# Reading a minibinder's interface with a four-helix bundle

Our target is a four-helix bundle protein, and the sequence here may be just one domain of it. The site we will look at is mostly helical surface, with short stretches of loop alongside.

Here is the target: MEHPSADLKERTKKFALRIIRVVRSLPPGLEGRMIGKQLLRSGTSVAANYRAVCRARSRPEFLAKLAIVIEKADETAFWLELLTDAGLIAEAKLKDLQSEANQLVAIFNASRTTAKKGVHSTINNQKSTIPDKKAS

And here is the starting design, a 68-residue minibinder: QSVLDRLTDEGMTVREFVEAQIQFYKMQRRRGFAPSKKLFKKLARKHAKADYGEDAEFDMDDFDVDSD

Predicted starting complex, target first:
């Protein structure tokens, strides 16, 4: 069996496509248009910025890009909640998408914490054996 | 506690969660900034138990941490 949920490039793309579908289904009117615009931007940004995480060349760049992905995933979860609380879409229709947003936040937060603690542990737990290369 | 149960009940299994963490670790390892493998396994186990409960059934030794 394939692991589609473990392939985060594909998973975030599918998430973005689902967000686009929700935006298309919003009722006409200022509320739907304004919230829909914000939701579309934040939800698609998760997928786009995850690609930036995949291209990070250093720990600071990785952490910076990952923080953006987390922020956009959190924001997306909020816009989805606001849509249901405002009565613009039934909660039952967004249940799975809301769960997916929360799962993505959990995954990204765990990875961010691990990356942050790895810096600390590398300093403490592994002795540097870098030779003096200046004389070479 | 019910938030953690919802994460497990409606989507990603603890195994899939751990595999996602391994993919992040391998990204960092490929670029030379990953934590040690020992620390990564400890943290991945901790995160999985925080999100899926202390009784979550998985063994880090069952996962392929070494391959690219």

On the target, keep three places in mind: the segment around Ala6, Asp7 and Leu8; the region from Tyr50 to Phe62, which includes a loop; and the long helical face from Ser99 to Ser121. The binder meets them with two helices and the neighboring loops.

Every structure and outcome you will meet is a computer prediction, with nothing measured at the bench. We compare each candidate with the reference, meaning the best design so far, and carry its substitutions forward only if it does better.

## F33G

We begin in the loop between the binder's helices, where Phe33 rests against the target's Ser58, Arg59 and Phe62. Glycine takes its side chain away entirely.

The predicted effect on affinity is severely detrimental, and the binder can no longer be placed reliably. The likely cost is the ring's lost packing, perhaps along with a floppier loop.

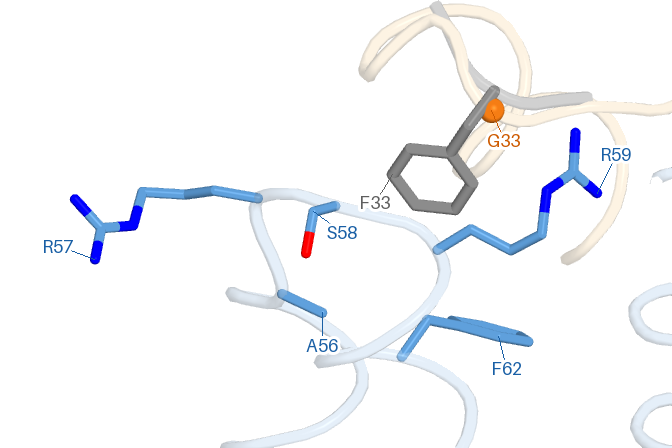
F33G laid onto the earlier pose near Ser58, Arg59 and Phe62, with the old side chain in gray, the new residue in orange and target residues in blue. The close-ups each come from a single predicted structure, whose polar contacts are dashed; a bond that most other predictions lack is treated as absent in the text.

## R31F and A34Y

This candidate adds two aromatic rings. The binder's Arg31, in its first helix, only grazes the target's Cys54, Ala56 and Arg57, while Ala34, in the following loop, has no regular partner.

The modeled complex suggests that the pair loosens binding relative to the reference. Its pose is uncertain, so contacts offer no explanation, and we cannot divide the blame between the substitutions.

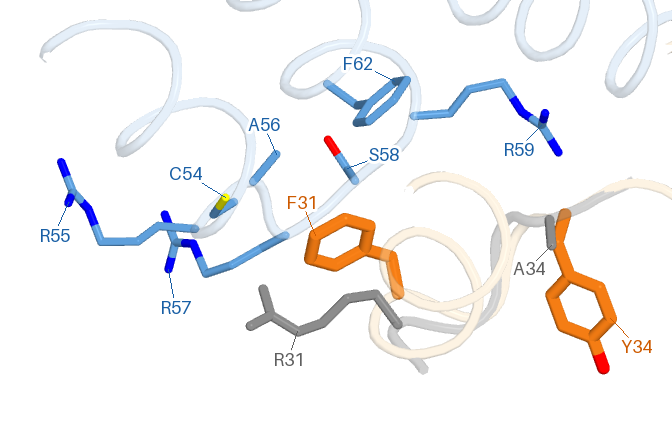
R31F and A34Y laid onto the earlier pose, beside target residues Cys54 through Arg59 and Phe62.

## M27Y

One turn back along that helix, the binder's Met27 lies against the target's Cys54. Here it becomes tyrosine.

In the M27Y variant, the bond with the target is predicted to be weaker than in the reference. No dependable pose emerges, but a rigid ring may fit poorly where a flexible methionine can adapt.

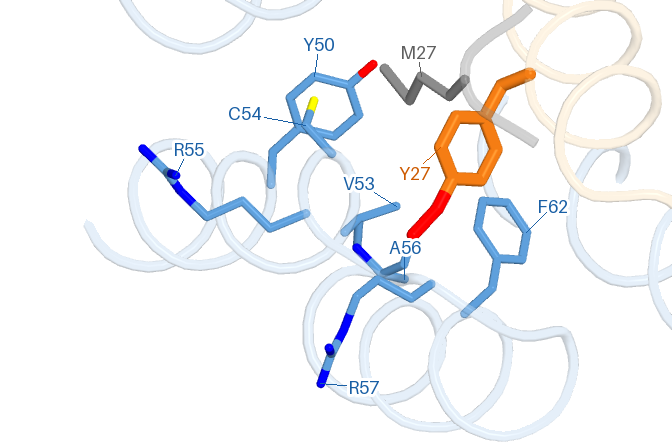
M27Y among target residues including Tyr50, Val53, Cys54 and Phe62.

## F33E

Back to the binder's Phe33, whose neighbors on the target include the positively charged Arg59. This time it becomes a negatively charged glutamate.

The expected effect on affinity is strongly harmful, and the binder's placement is unresolved. Any attraction to the arginine apparently fails to pay for the missing ring.

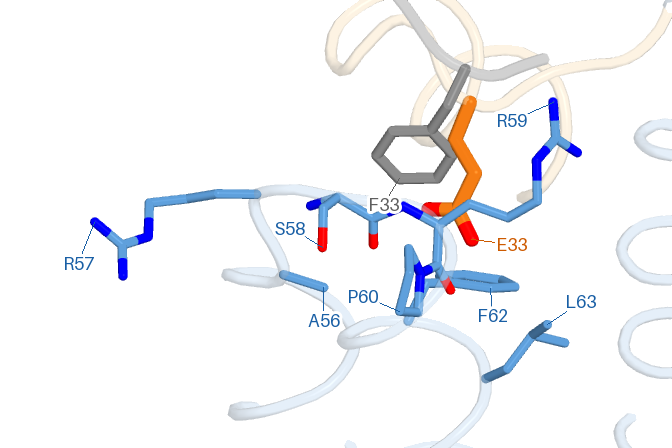
F33E laid onto the earlier pose, near the target's Arg57, Arg59 and Phe62.

## F33D

Aspartate offers the same charge on a shorter arm, again replacing the binder's ring beside the target's Ser58, Arg59 and Phe62.

Modeling suggests that F33D greatly loosens binding, with no trustworthy pose to inspect. A carboxylate prefers water, so it is probably a poor stand-in for a broad nonpolar surface.

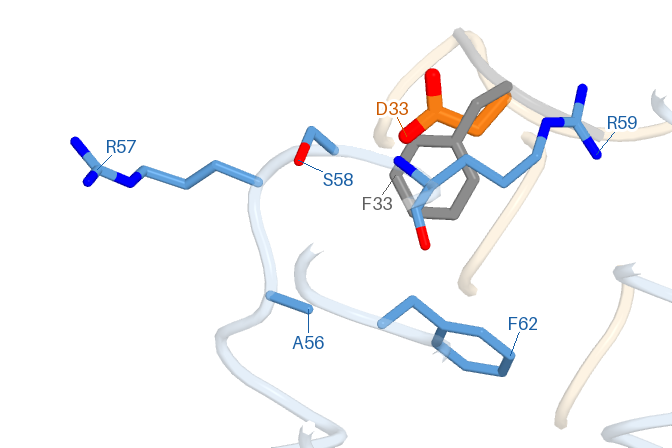
F33D laid onto the earlier pose, beside target residues Ala56 through Arg59 and Phe62.

## F33Q

What about a polar side chain with no charge? Glutamine now takes the place of the binder's Phe33, opposite the target's loop and Phe62.

In this variant, the computed hold on the target is far weaker than in the reference, and the pose is again uncertain. Glycine, both acids and an amide all fare badly, which points to their shared loss of a large hydrophobic ring. Our reference is still the starting design.

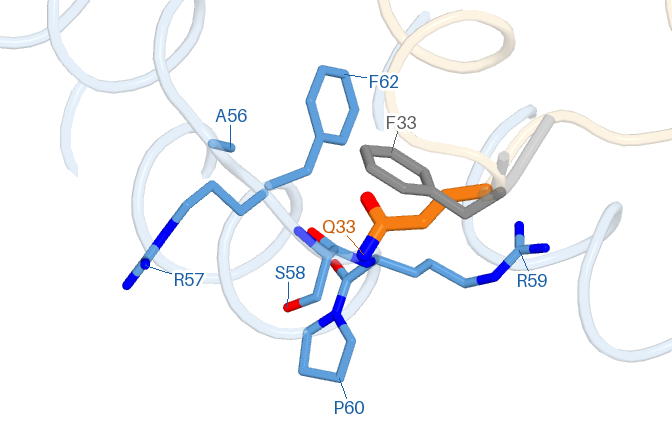
F33Q laid onto the earlier pose, near the target's Ser58, Arg59 and Phe62.

## D51L

Now move to the binder's second helix. Asp51 just brushes the target's Ala106, and the substitution makes it leucine.

The predicted effect on affinity is strongly beneficial, and D51L enters the reference. Yet the leucine itself makes no consistent contact in this model. Elsewhere, the binder's Glu10 gains a hydrogen bond to the target's Ser99, contact with Asn102 and a backbone hydrogen bond to Gln103, while the binder's Phe17 loses touch with Ala106. Removing a charge near a nonpolar surface may let this region settle differently, though the contacts give no direct explanation.

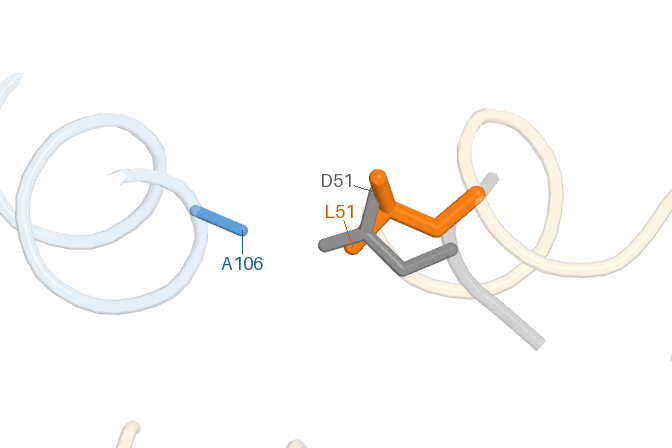
D51L beside the target's Ala106.

## G11Y

Gly11 sits in the loop before the binder's first helix, in glancing contact with the target's Gln103. It becomes tyrosine.

The modeled complex suggests much looser binding than in the reference. The tyrosine does reach the target's Ser99, and its backbone hydrogen-bonds to Gln103. The binder's Leu39 and Leu51 also meet the target's Ser121 and Ala106, respectively. But next door, Glu10 loses all the contacts it has just gained. Glycine may permit a loop shape that presents Glu10 well, so always check what happens to the neighbors.

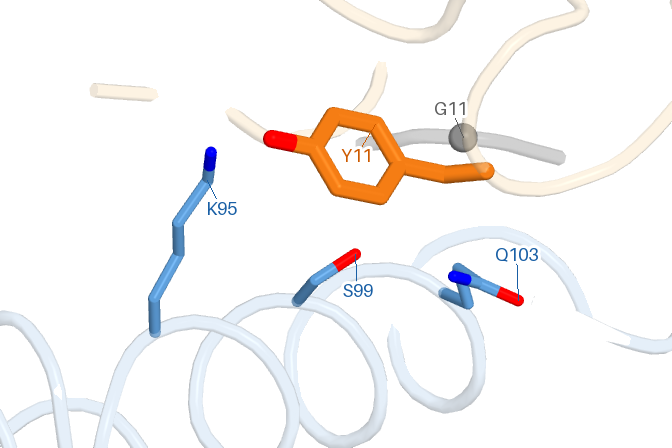
G11Y with the target's Lys95, Ser99 and Gln103.

## R31P

In the current reference, the binder's Arg31 hydrogen-bonds to the backbone of the target's Ala56. This candidate puts proline there.

In the R31P variant, binding is predicted to be far weaker. Proline finds no lasting contact with the target. It also lacks the backbone hydrogen that a helix uses, so it may distort the first helix and the nearby loop carrying Phe33.

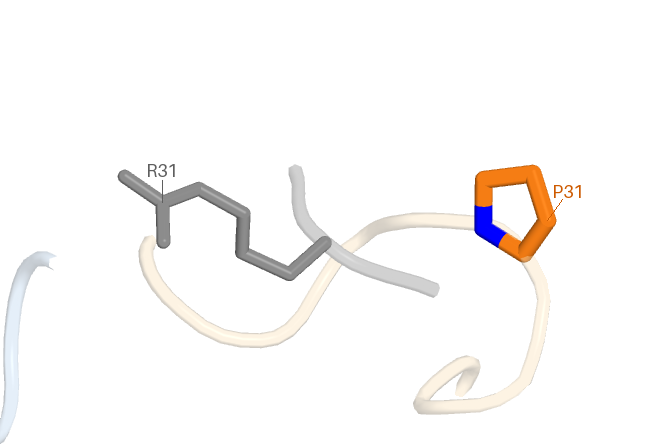
R31P with the old binder laid onto the new pose, and no target residue close enough to be drawn.

## Q23E and F24L

Two neighbors in the binder's first helix change together. Gln23 touches the target's Leu8 and hydrogen-bonds to its backbone. Phe24 nestles among the target's Leu8, Tyr50, Phe62, Leu66, Phe108 and Ser111.

The computed effect on affinity is beneficial, and we carry both forward. Glu23 lies along the target's Ala6, Asp7 and Leu8, hydrogen-bonding to their backbone, and Leu24 keeps the ring's partners except Leu66. The binder's Ala20 also gains contact with Leu8, while its Met27 loses Phe62. A carboxylate suits exposed backbone amides, and a smaller hydrophobe might seat the helix more comfortably, but we cannot credit either substitution alone.

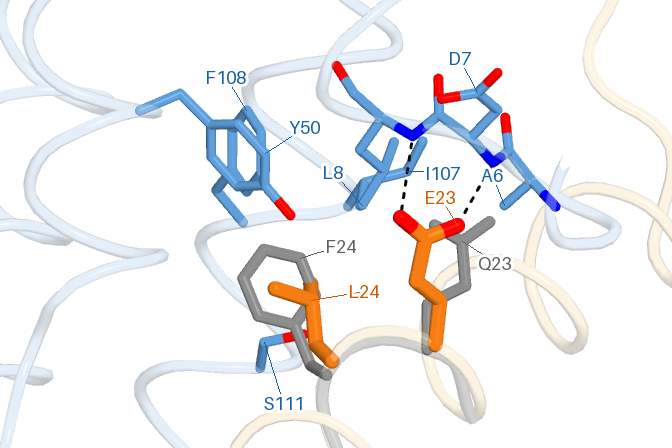
Q23E and F24L with target residues including Ala6, Asp7, Leu8, Tyr50 and Phe108.

## D9Y

Asp9, in the binder's early loop, has no stable contact with the target. It becomes tyrosine.

The modeled complex suggests that D9Y tightens binding, so it joins the reference. The new ring leans on the target's Ala106. Alanine's small methyl group leaves room for a broad side chain, and covering that nonpolar spot plausibly accounts for the gain.

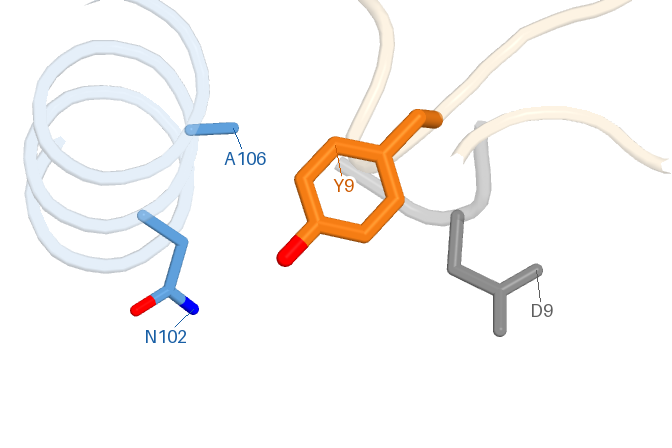
D9Y near the target's Asn102 and Ala106, with the old binder laid onto the new pose.

## E19D and P35I

Here the binder's Glu19, on the first helix and without a regular partner, shortens to aspartate. Its loop residue Pro35, which skims the target's Arg59, Thr114 and Gly118, becomes isoleucine.

In this variant, the predicted bond is about as strong as in the reference, so neither change is kept. Asp19 grazes the target's Ser5 and Ala6, and Ile35 settles against Thr114 and Lys117. The effects could be small, or they could cancel.

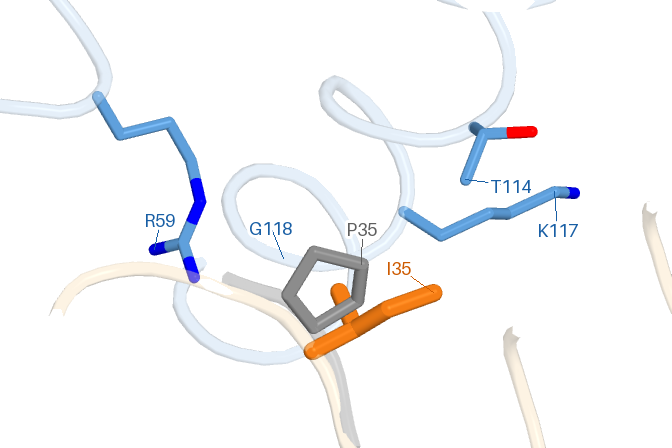
P35I with the target's Arg59, Thr114, Lys117 and Gly118.

## E23L

The binder's Glu23 now hydrogen-bonds to the backbone of the target's Asp7 and Leu8, which also brings it near Asp7's negative charge. We replace it with leucine.

Essentially no effect on affinity is expected, and glutamate stays. Leucine contacts the target's Ala6 and Leu8, while the binder's Ala20 loses Leu8. Nonpolar contact and relief from repulsion may offset the lost hydrogen bonds, which appear to be dispensable.

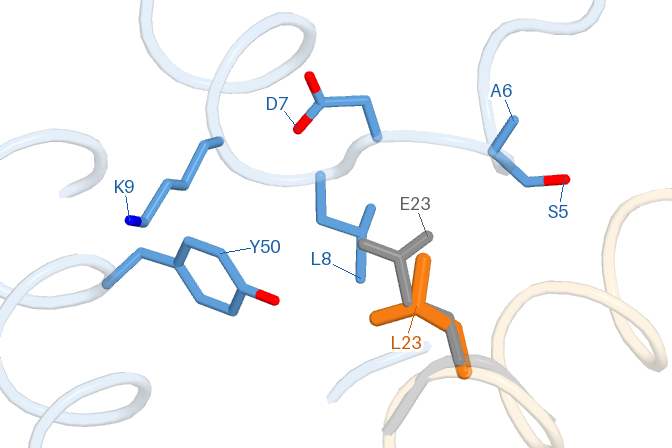
E23L beside target residues Ser5 through Lys9 and Tyr50.

## Q28M

Gln28, in the binder's first helix, rests on the target's Phe62. Methionine is similar in size but nonpolar.

Modeling suggests that Q28M leaves binding about where it is, so the reference stands. Methionine keeps Phe62 and adds the target's Ala115. The binder's Glu23 gains a hydrogen bond to Ala6's backbone and escapes Asp7's charge, and its Pro35 meets Thr114. However, the binder's Gln21 loses a hydrogen bond to the target's Ser111, so the changes may balance out.

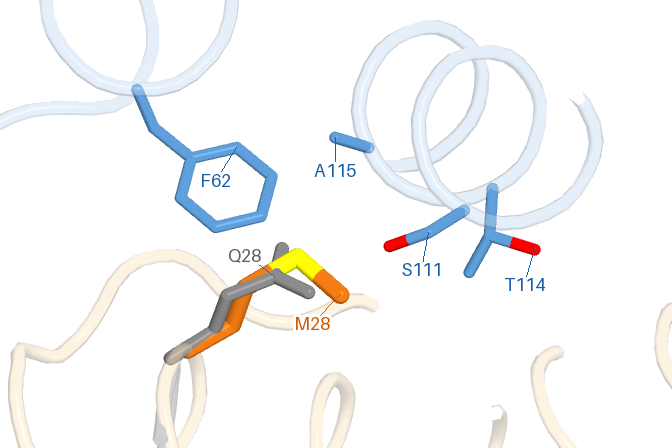
Q28M with the target's Phe62, Ser111, Thr114 and Ala115.

## E16R

Next comes a charge reversal. Glu16, on the binder's first helix, has no persistent target contact and becomes arginine.

In the E16R variant, computed binding roughly matches the reference, which we retain. Arginine comes near the target's Arg11, another positive charge. Any repulsion seems to cost little, perhaps because water screens it.

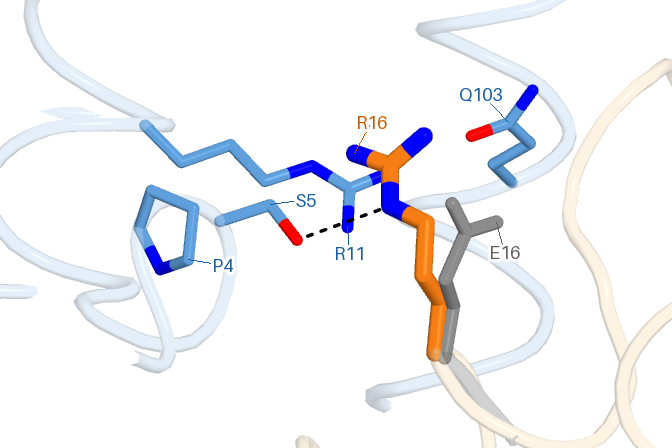
E16R with the target's Pro4, Ser5, Arg11 and Gln103.

## E19L

We return to the binder's Glu19, still without a firm partner, and make it leucine.

The predicted effect on affinity is negligible, and the substitution is left behind. Leucine only brushes the target's Pro4 and Ala6, probably burying too little surface to matter.

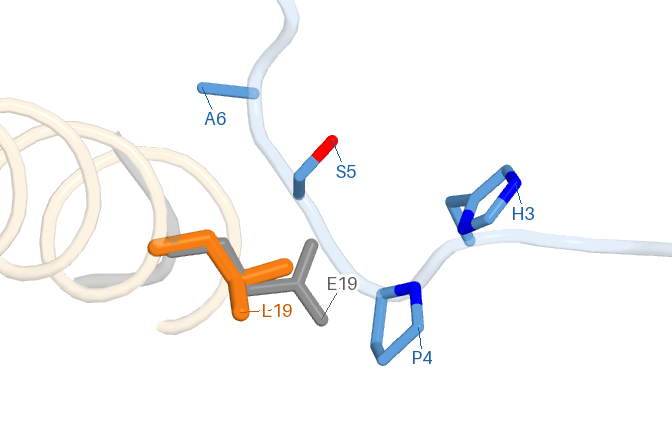
E19L beside target residues His3 through Ala6.

## E10L

The binder's loop residue Glu10 lies against the target's Ser99 and Asn102, hydrogen-bonding to both, while its backbone bonds to Gln103. It too becomes leucine.

The modeled complex suggests little change in binding, so we keep glutamate. Leucine retains the Asn102 contact and the backbone bond to Gln103. The placement of this loop may therefore matter more than the side chain's hydrogen bonds.

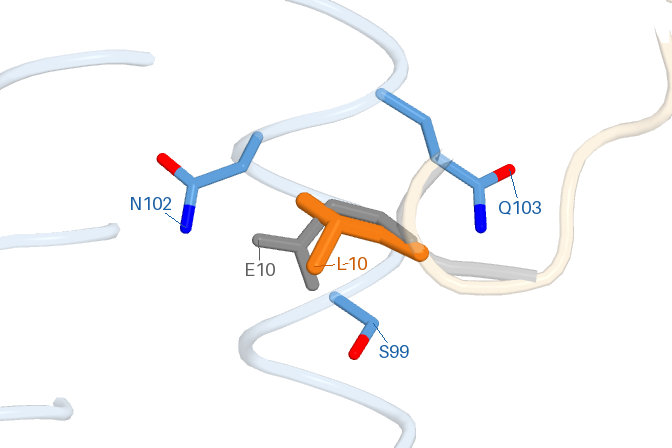
E10L with the target's Ser99, Asn102 and Gln103.

## L43E

On the binder's second helix, Leu43 sits against the target's Thr114 and Lys117. This candidate substitutes glutamate.

In the L43E variant, the bond is predicted to be about as strong as in the reference, and leucine stays. Glutamate keeps both partners and forms a salt bridge with Lys117. That attraction may only just repay the cost of drawing the charges partly out of water.

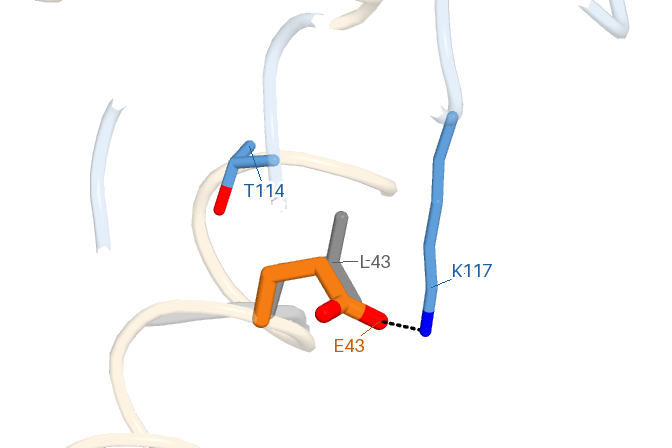
L43E with the target's Thr114 and Lys117.

## D9Y, Q23E, F24L and D51L together

The best design in this series carries these four substitutions, and its predicted binding is far better than the start's, with a confidently modeled interface.

Here is its sequence: QSVLDRLTYEGMTVREFVEAQIELYKMQRRRGFAPSKKLFKKLARKHAKALYGEDAEFDMDDFDVDSD

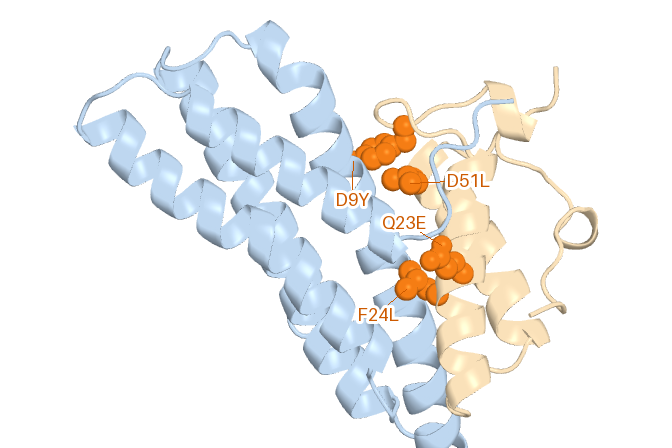
The whole final complex, with the target in pale blue, the binder in pale orange and the side chains that differ from the start as orange spheres.

So what does this target want from a binder? The predictions favor a large hydrophobic ring at binder position 33, against the target's loop and Phe62. They also favor tyrosine at 9 and leucine at 51 over aspartate, and both touch the target's Ala106 in the final model.

On the binder's first helix, they favor Glu23 and Leu24 as a pair, with Leu24 among the target's Leu8, Tyr50 and Phe108, although leucine serves about equally at 23. The binder's Met12, Phe17 and Ala20 cover the target's Ile107, while its Gln21 and His47 hydrogen-bond to the same target helix. Those positions are never varied here, so their roles rest on the modeled structure alone.

There is some freedom at binder positions 10, 16, 19, 28 and 43, where the tested substitutions change little. The predictions argue against glycine or polar replacements at 33, proline at 31, aromatics at 31 and 34 together, and tyrosine in place of Gly11 or Met27.